User: The target is an ANR family transcriptional regulator from Budvicia aquatica, possibly one domain of it: MMSQRVLTWSGSNYSELARVAAEKERAHDWVEAITQWEQAAYMAKFPENRAWATARAEACRHRCAQTRRGLT
The starting antibody Fv, with heavy (HC) and light (LC) chains each numbered sequentially, is: VH: EVQLVESGGGVVQPGRSLRLSCAASGFIFFIYSMHWVRQAPGKGPEWVAVIELNNSNKHSADSVKGRFTISRDNSFNTLYLQMNSLGPEDTAVYYCARLSLAMGPNPSNHNGYFWGQGTLVTVSS VL: QSVLTQPPSVSGAPGQRVTISCTGSSSNSGSVYRIHWYQQLPGRAPKLLIFDNDNRPSGVPDRFSGSKSGTSASLAITGLQTEDEAYYYCQSRGVSGYSWVFGGGTKVTVL

Predicted complex (target, then binder):
Amino acid sequence: MMSQRVLTWSGSNYSELARVAAEKERAHDWVEAITQWEQAAYMAKFPENRAWATARAEACRHRCAQTRRGLT
Amino acid sequence: EVQLVESGGGVVQPGRSLRLSCAASGFIFFIYSMHWVRQAPGKGPEWVAVIELNNSNKHSADSVKGRFTISRDNSFNTLYLQMNSLGPEDTAVYYCARLSLAMGPNPSNHNGYFWGQGTLVTVSS
Amino acid sequence: QSVLTQPPSVSGAPGQRVTISCTGSSSNSGSVYRIHWYQQLPGRAPKLLIFDNDNRPSGVPDRFSGSKSGTSASLAITGLQTEDEAYYYCQSRGVSGYSWVFGGGTKVTVL
């Protein structure tokens, strides 16, 4: 079972999380893309990376809302 | 306008269970992680639990792990907290919150931190 | 692991500047943590005052400002007004990345 800790606090984890998030986004797996972009933003050492990952998570939210219509 | 309305609080005896509900409106509920945060009288807030966009990814504070379960029903825009084996240390106002990592460099995106009014849980004999 | 330490109280006269510190103390000593500040009036839920160390949401007066250096963050209130009397909490993410940590709170008293 995976640990409840996310990846380590080292800066190397941002690049891996962002790569996975981008793959999920391209595949239109919006729920997983949102989750992975948020984790990447949390792990980001540099403000520009955090801002980018945060913006991508928001973009994926908008796409998720458009494609799912959500409530029925 | 974003609204989060908690309910289900009350006075219960130690060892009992209680289920809290949070009705969400004014935003698209199913695309946000949701949280419970509690605040004991005279104390600072304490994070309790988070649930991601569906019921499959949940985390809770060590102080409630195994006793409290967060869940959501995206069809009814409702967040839940099932609280079992309650003790006096669980006495608090319980807040439902939308606390998002989607805070970007645009300041208007950070209006996304919303708290409900809270519901009081009192555990006493 | 993560602990955010705040002074229990600070005070100032109307028009003065007060500052509130928020210091991390353990495995979150790197620069990845972002500090948010909340104001809580009696009987109310906390209200976001400052996010990501130094950003002010719409509607928050510019006399509130935040800063962070290393593991220490600060909230400054300039031009102190009687309605600023409240509890102030800092908040960050915990080491797990899923949890949240709040400081114990600082009561600001306006003399």
How does it sit?

Advisor: All structures and binding effects here are computed, not observed. The Fv lies across a mostly helical surface. HC Phe30, Ile31 and Tyr32 cover the target's Arg61, Cys64 and Arg68, while HC Leu53 meets its Val31 and Ile34. LC Arg93 rests on target Tyr42, and LC Arg34 hydrogen-bonds to the target backbone nearby.

User: LC Gly97 grazes target Trp9. Does threonine in its place reduce affinity?

Advisor: No, predicted affinity stays about the same. Threonine finds no lasting contact, and a new hydrogen bond from LC Arg93 to target Gln39 brings no evident benefit. The starting design remains the current lead.

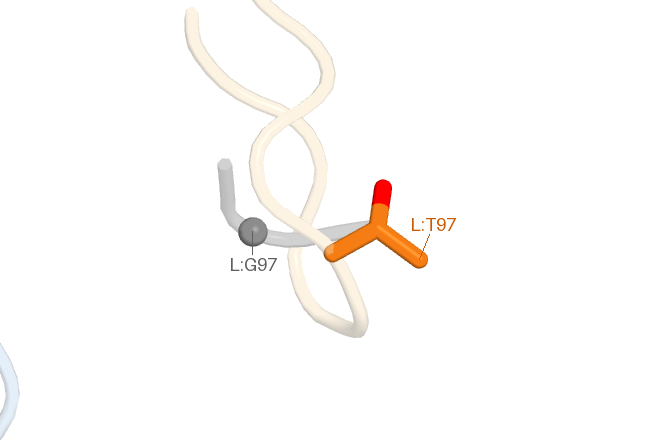
Threonine in place of LC Gly97, with no target residue close enough to draw; close-ups show old side chains gray, new ones orange and target residues blue. Dashes in these pictures mark polar contacts in a single prediction; the discussion ignores those that don't recur across predictions.

User: HC Ile28 and Met103 brush target Ala65 and Thr54, LC Val95 has no steady partner, and LC Tyr98 hydrogen-bonds to target Gln39. What happens with threonine, isoleucine, isoleucine and phenylalanine, respectively?

Advisor: Predicted binding is roughly unchanged, so none is kept. All four make only glancing contacts. Phenylalanine lacks tyrosine's hydroxyl, suggesting that hydrogen bond is dispensable.

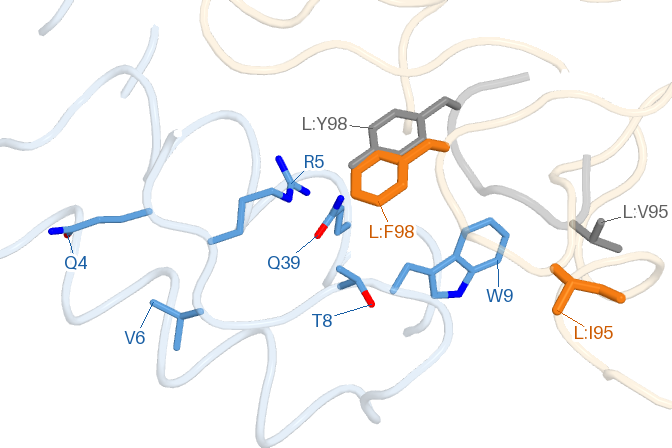
Phenylalanine in place of LC Tyr98 and isoleucine in place of LC Val95, near target Trp9 and Gln39.

User: HC Asn57 skims target Thr35. Does lysine there give better affinity than the current lead?

Advisor: Yes, better predicted affinity, and this becomes the current lead. Lysine has no steady partner, but the pose shifts: HC Asn54 reaches target Val31, and HC Glu52 is no longer close to target Glu38. Easing that repulsion may explain the gain.

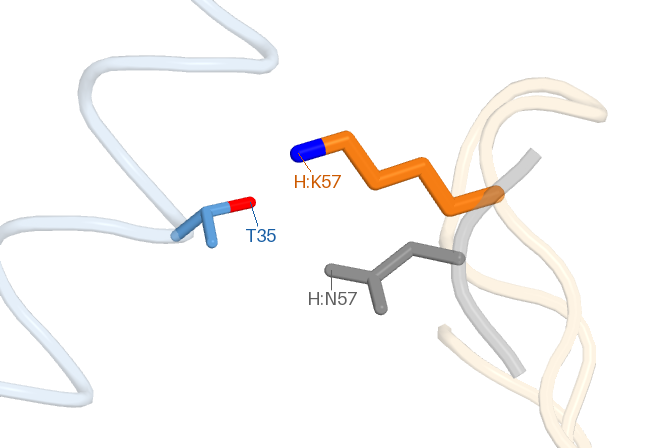
Lysine in place of HC Asn57, near target Thr35.

User: LC Val95 has no lasting contact. Is the design with just isoleucine there a stronger binder?

Advisor: No, it is predicted to be equivalent and is not kept. The pose moves, but the longer side chain only brushes target Trp9 and Ser10.

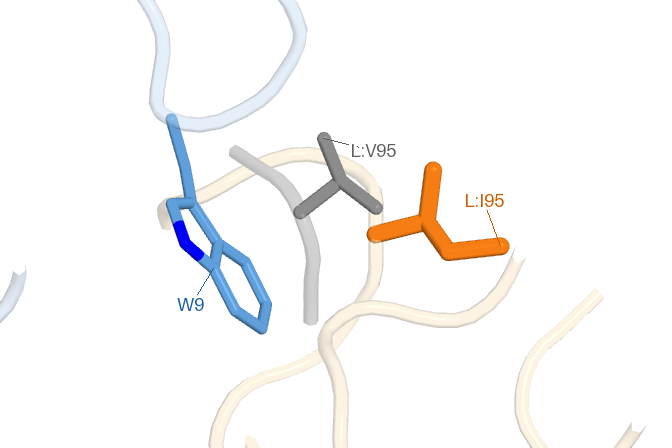
Isoleucine in place of LC Val95, near target Trp9.

User: HC Phe30 lies against target Cys64 and Arg68, HC Leu53 against target Val31 and Ile34, and LC Arg93 against target Tyr42; LC Ser96 is free. Do isoleucine, phenylalanine, histidine and isoleucine, respectively, reduce affinity?

Advisor: Yes, predicted affinity falls sharply, and the current lead stands. No reliable pose emerges, so the cause is unclear, though three contacting side chains change shape at once.

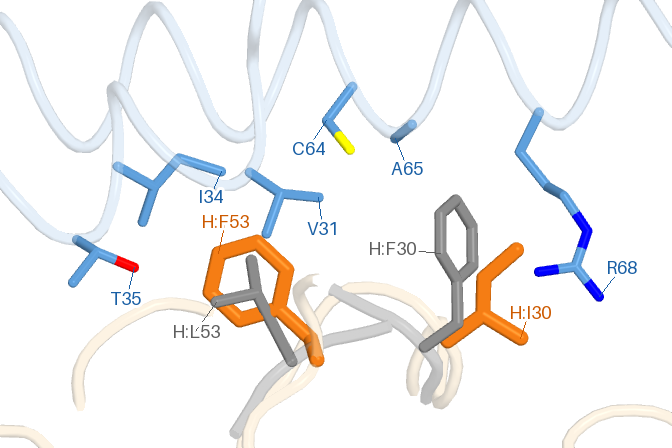
Phenylalanine in place of HC Leu53 and isoleucine in place of HC Phe30, overlaid on the earlier pose near target Val31, Ile34, Cys64 and Arg68.

User: HC Ile28 rests on target Ala65, and LC Asp52 grazes target Arg50. What happens with histidine in place of Ile28 and serine in place of Asp52?

Advisor: Predicted binding gets much weaker, so both are dropped. The placement is too uncertain to read contacts from. Losing a hydrophobic contact or a negative charge near arginine could each matter.

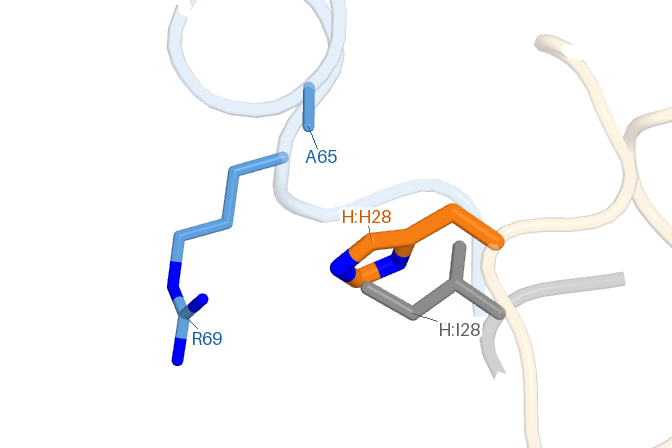
Histidine in place of HC Ile28, near target Ala65 and Arg69.

User: HC Ile31 touches target Arg61, Cys64 and Ala65, with a backbone hydrogen bond to Arg61. Does valine there, plus isoleucine in place of the unengaged LC Val95, give better affinity?

Advisor: Yes, better in the prediction, and both enter the current lead. Valine keeps those contacts, while Ile95 has none. In the shifted pose, LC Val32, Arg34 and Arg93 gain contacts with target Met43, Tyr42 and Trp9, respectively. Since Ile95 alone was neutral, the smaller valine may let the Fv settle better, by itself or with Ile95.

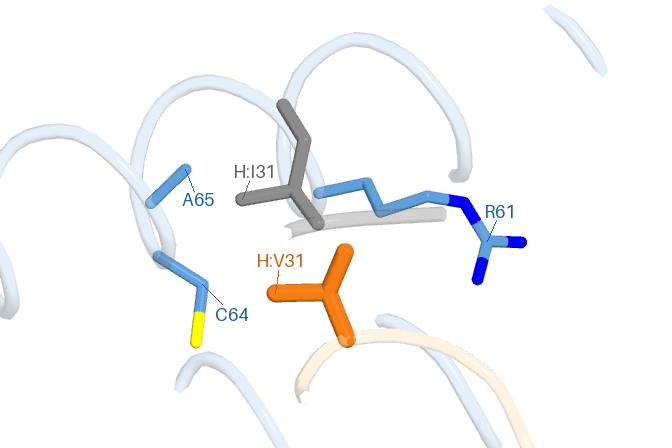
Valine in place of HC Ile31, near target Arg61, Cys64 and Ala65.

User: HC Tyr113 has no steady target contact, and LC Arg93 lies against target Trp9 and Tyr42. Is the design with alanine in place of Tyr113 and phenylalanine in place of Arg93 stronger?

Advisor: Yes, it is predicted to be stronger and becomes the current lead. Phe93 keeps only the Tyr42 contact, and Ala113 makes none. An uncharged ring plausibly suits that aromatic patch, but the pose shifts and either change could be responsible.

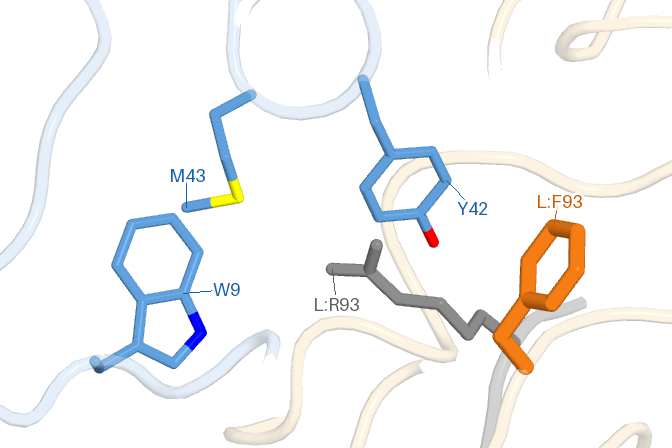
Phenylalanine in place of LC Arg93, near target Trp9, Tyr42 and Met43.

User: HC Asn54 meets target Val31, and HC Leu101 spans target Glu38, Gln39 and Tyr42. Do isoleucine in place of Asn54 and threonine in place of Leu101 reduce affinity?

Advisor: Yes, predicted affinity drops, and neither is kept. Ile54 adds target Arg68, but Thr101 only skims Glu38 and Tyr42. Contacts elsewhere are both gained and lost. Threonine may be too short and polar to fill leucine's space.

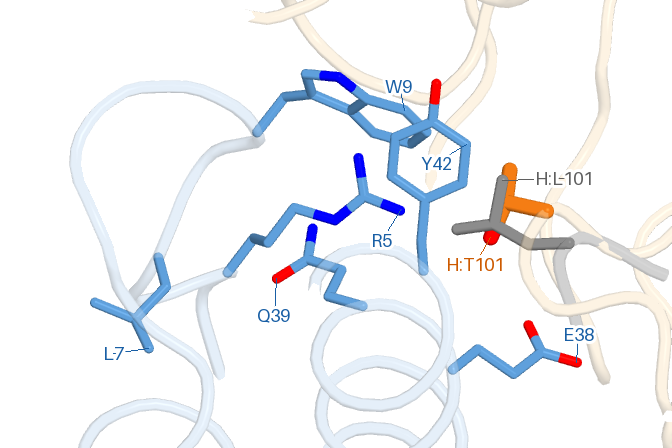
Threonine in place of HC Leu101, near target Glu38, Gln39 and Tyr42.

User: LC Ser29 brushes target Trp9. LC Arg34 hydrogen-bonds to the backbone of target Tyr42 and Ala44, close to the like-charged target Arg50. What happens with asparagine in place of Ser29 and tryptophan in place of Arg34?

Advisor: Little changes in predicted binding, so the current lead stays. Asn29 is unengaged. Trp34 keeps the Ala44 bond and lies against target Phe46, Pro47 and Arg50. Relief from repulsion may be offset by losing the Tyr42 bond.

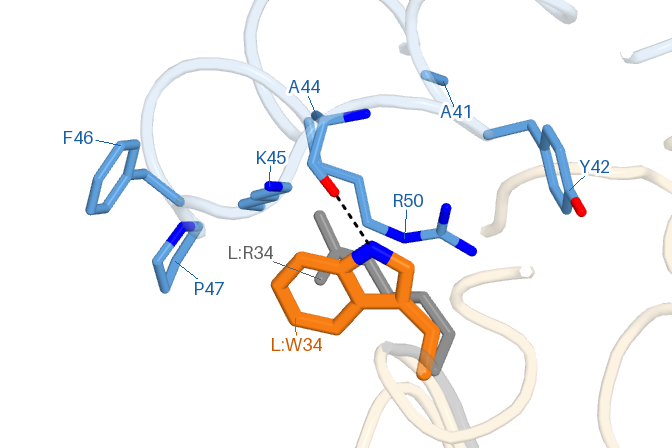
Tryptophan in place of LC Arg34, near target Tyr42, Ala44, Phe46, Pro47 and Arg50.

User: HC Val31 sits against target Arg61 and Cys64, and LC Arg34 holds those backbone bonds. Do phenylalanine in place of Val31 and tyrosine in place of Arg34 give better affinity?

Advisor: No, predicted affinity is far poorer, and both are dropped. Tyr34 keeps the Ala44 bond, as tryptophan did. Phe31 loses the backbone bond to Arg61, and HC Ile28 and Phe30 lose contacts along that helix. Bulk at HC position 31 is the likelier problem.

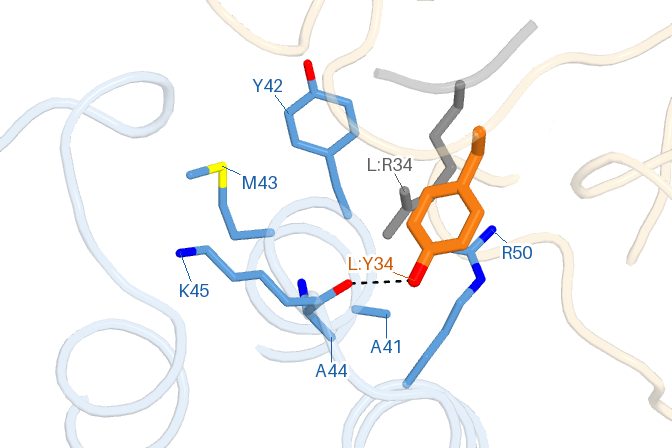
Tyrosine in place of LC Arg34, near target Tyr42, Ala44 and Arg50.

User: On the HC, Tyr32 touches target Arg61, Glu52 is free, Asn54 meets target Val31, and Leu101 covers target Glu38, Gln39 and Tyr42. Is the design with aspartate, glutamine, serine and isoleucine, respectively, stronger?

Advisor: No, it is predicted to be much weaker and is set aside. Asp32 forms a salt bridge with Arg61, and HC Lys57 with target Glu32, but Ser54 loses Val31 and Ile101 loses Gln39. Exposed charge pairs may not repay lost packing.

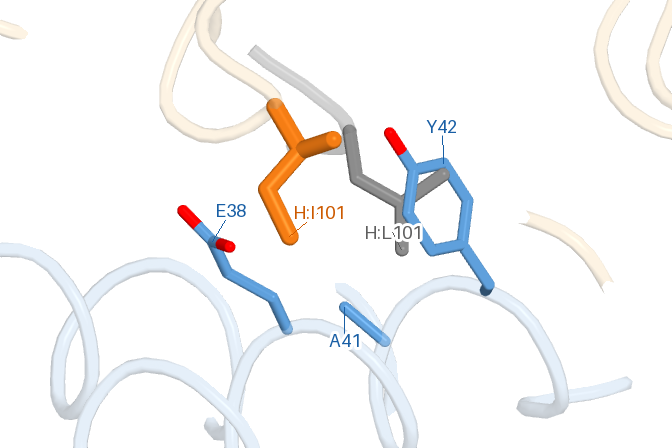
Isoleucine in place of HC Leu101, near target Glu38, Ala41 and Tyr42.

User: HC Leu53 contacts target Val31 and Ile34, and HC Ser100 grazes target Glu38. Do phenylalanine in place of Leu53 and asparagine in place of Ser100 reduce affinity?

Advisor: Yes, greatly, in the prediction, so the current lead holds. Phe53 keeps both partners and Asn100 brushes Glu38 and target Arg61, while HC Ala102 loses Glu38. The contacts explain little, though either larger side chain might displace the Fv.

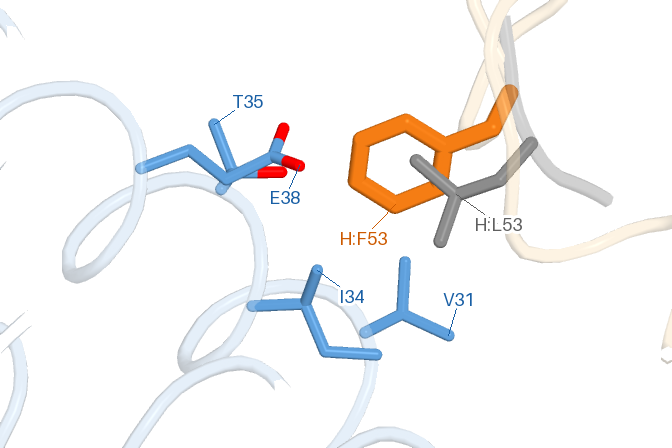
Phenylalanine in place of HC Leu53, near target Val31, Ile34, Thr35 and Glu38.

User: HC Val31 touches target Arg61 and Cys64, HC Tyr32 touches Arg61, LC Ser96 is free, and LC Gly97 skims target Leu7. What happens with aspartate, histidine, phenylalanine and leucine, respectively?

Advisor: Predicted binding gets far weaker, and none is kept. Asp31 and His32 both hydrogen-bond to Arg61, but Asp31 loses Cys64, and HC Ile28 and Asn54 lose contacts too. The new LC side chains hardly engage. This helix may favor nonpolar cover over added polarity.

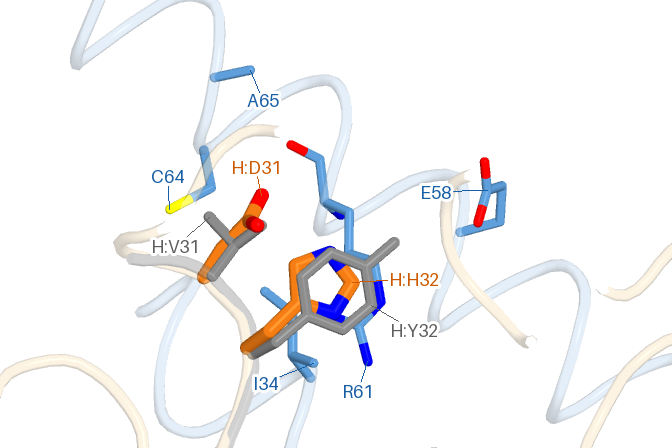
Aspartate in place of HC Val31 and histidine in place of HC Tyr32, near target Arg61, Cys64 and Ala65.

User: HC Phe30 covers target Cys64, Ala65, Gly70 and Leu71, HC Glu52 is free, HC Ser100 grazes target Glu38, and LC Ser29 grazes target Trp9. Do leucine, aspartate, aspartate and asparagine, respectively, give better affinity?

Advisor: No, poorer predicted affinity, so they are dropped. Leu30 touches only target Arg68, neither aspartate finds a partner, and HC Leu53 and Asn54 lose target Ile34 and Val31. Those losses, or added negative charge near Glu38, could be the cause.

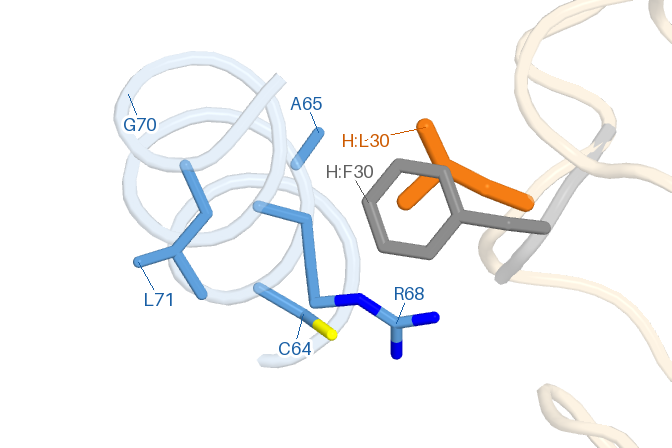
Leucine in place of HC Phe30, near target Cys64, Ala65, Arg68 and Leu71.

User: HC Leu53 and Asn54 share target Val31, HC Leu101 spans target Glu38, Gln39 and Tyr42, and LC Asp52 brushes target Arg50. Is the design with alanine, histidine, arginine and serine, respectively, stronger?

Advisor: No, it is predicted to be far weaker, leaving the current lead in place. Ala53 and His54 scarcely reach Val31, Arg101 keeps only Glu38 without a salt bridge, and Ser52 is unengaged. Thinning several contacts together probably accounts for it.

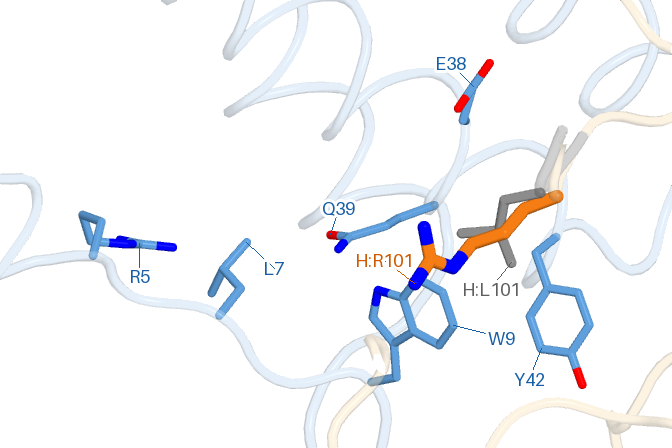
Arginine in place of HC Leu101, near target Glu38, Gln39 and Tyr42.

User: HC Phe30 covers target Cys64, Ala65, Gly70 and Leu71, HC Ser56 is free, HC Gly104 skims target Thr54, and LC Gly97 skims target Leu7. Do histidine, asparagine, leucine and threonine, respectively, reduce affinity?

Advisor: No, they raise predicted affinity, and all join the current lead. His30 touches only target Arg68, as leucine did, and Asn56 and Thr97 have no partners. Leu104 settles against Thr54, LC Phe93 and Ile95 reach target Trp9, and Phe93 gains a backbone bond to target Tyr42. The added hydrophobic contact is a plausible reason, but no single change can be credited.

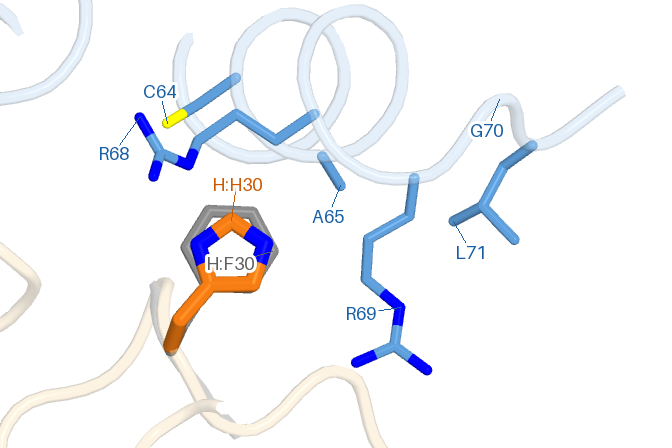
Histidine in place of HC Phe30, near target Cys64, Ala65, Arg68 and Leu71.

User: HC Tyr32 rests on target Arg61, HC Asn55 is free, LC Asp52 now forms a salt bridge with target Arg50, and LC Ile95 meets target Trp9 and Tyr42. What happens with tryptophan, serine, lysine and glutamate, respectively?

Advisor: Predicted binding gets much weaker, and none is kept. All four lack steady contacts, and LC Phe93 loses its backbone bond. Lysine reverses the charge facing Arg50, and glutamate brings charge to an aromatic patch; both are likely costs.

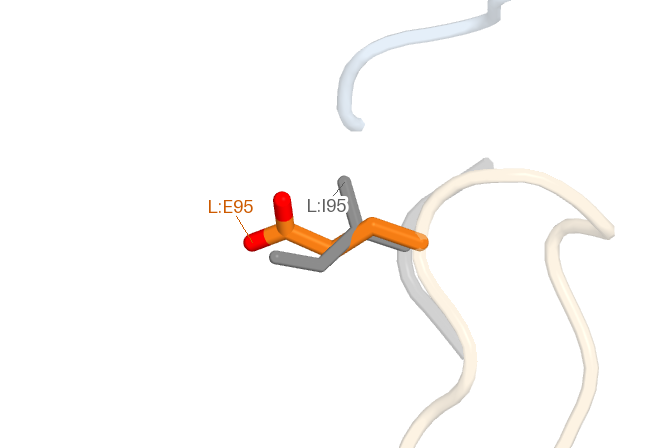
Glutamate in place of LC Ile95, with no target residue close enough to draw.

User: Which design is best overall?

Advisor: The one carrying HC His30, Val31, Asn56, Lys57, Leu104 and Ala113 with LC Phe93, Ile95 and Thr97. It has a confidently modelled interface and is predicted to bind far better than the start: VH: EVQLVESGGGVVQPGRSLRLSCAASGFIFHVYSMHWVRQAPGKGPEWVAVIELNNNKKHSADSVKGRFTISRDNSFNTLYLQMNSLGPEDTAVYYCARLSLAMLPNPSNHNGAFWGQGTLVTVSS VL: QSVLTQPPSVSGAPGQRVTISCTGSSSNSGSVYRIHWYQQLPGRAPKLLIFDNDNRPSGVPDRFSGSKSGTSASLAITGLQTEDEAYYYCQSFGISTYSWVFGGGTKVTVL

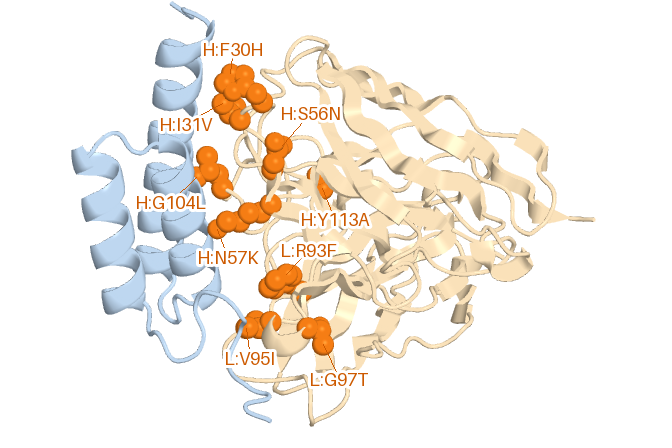
The whole final complex, target pale blue and binder pale orange, with side chains that differ from the start as orange spheres.

User: What does this target want from a binder?

Advisor: The predictions favor nonpolar cover on several patches, though most changes came in groups, so individual preferences are inferences. Target Arg61, Cys64 and Ala65 suit a compact valine at HC position 31, with its backbone hydrogen bond, and tyrosine beside it. Leucines at HC positions 53, 101 and 104 serve target Val31 and Ile34, Tyr42, and Thr54, respectively. Target Trp9 and Tyr42 suit LC Phe93 and Ile95, and target Arg50 pairs with LC Asp52. LC position 34 accepts arginine or tryptophan, both bonding to the target backbone. Lysine at HC position 57 seems to help indirectly.

The predictions argue against bulk or charge at HC position 31, replacing HC Tyr32, Leu53 or Leu101, removing LC Asp52, placing acids near target Glu38, and trading close packing for salt bridges.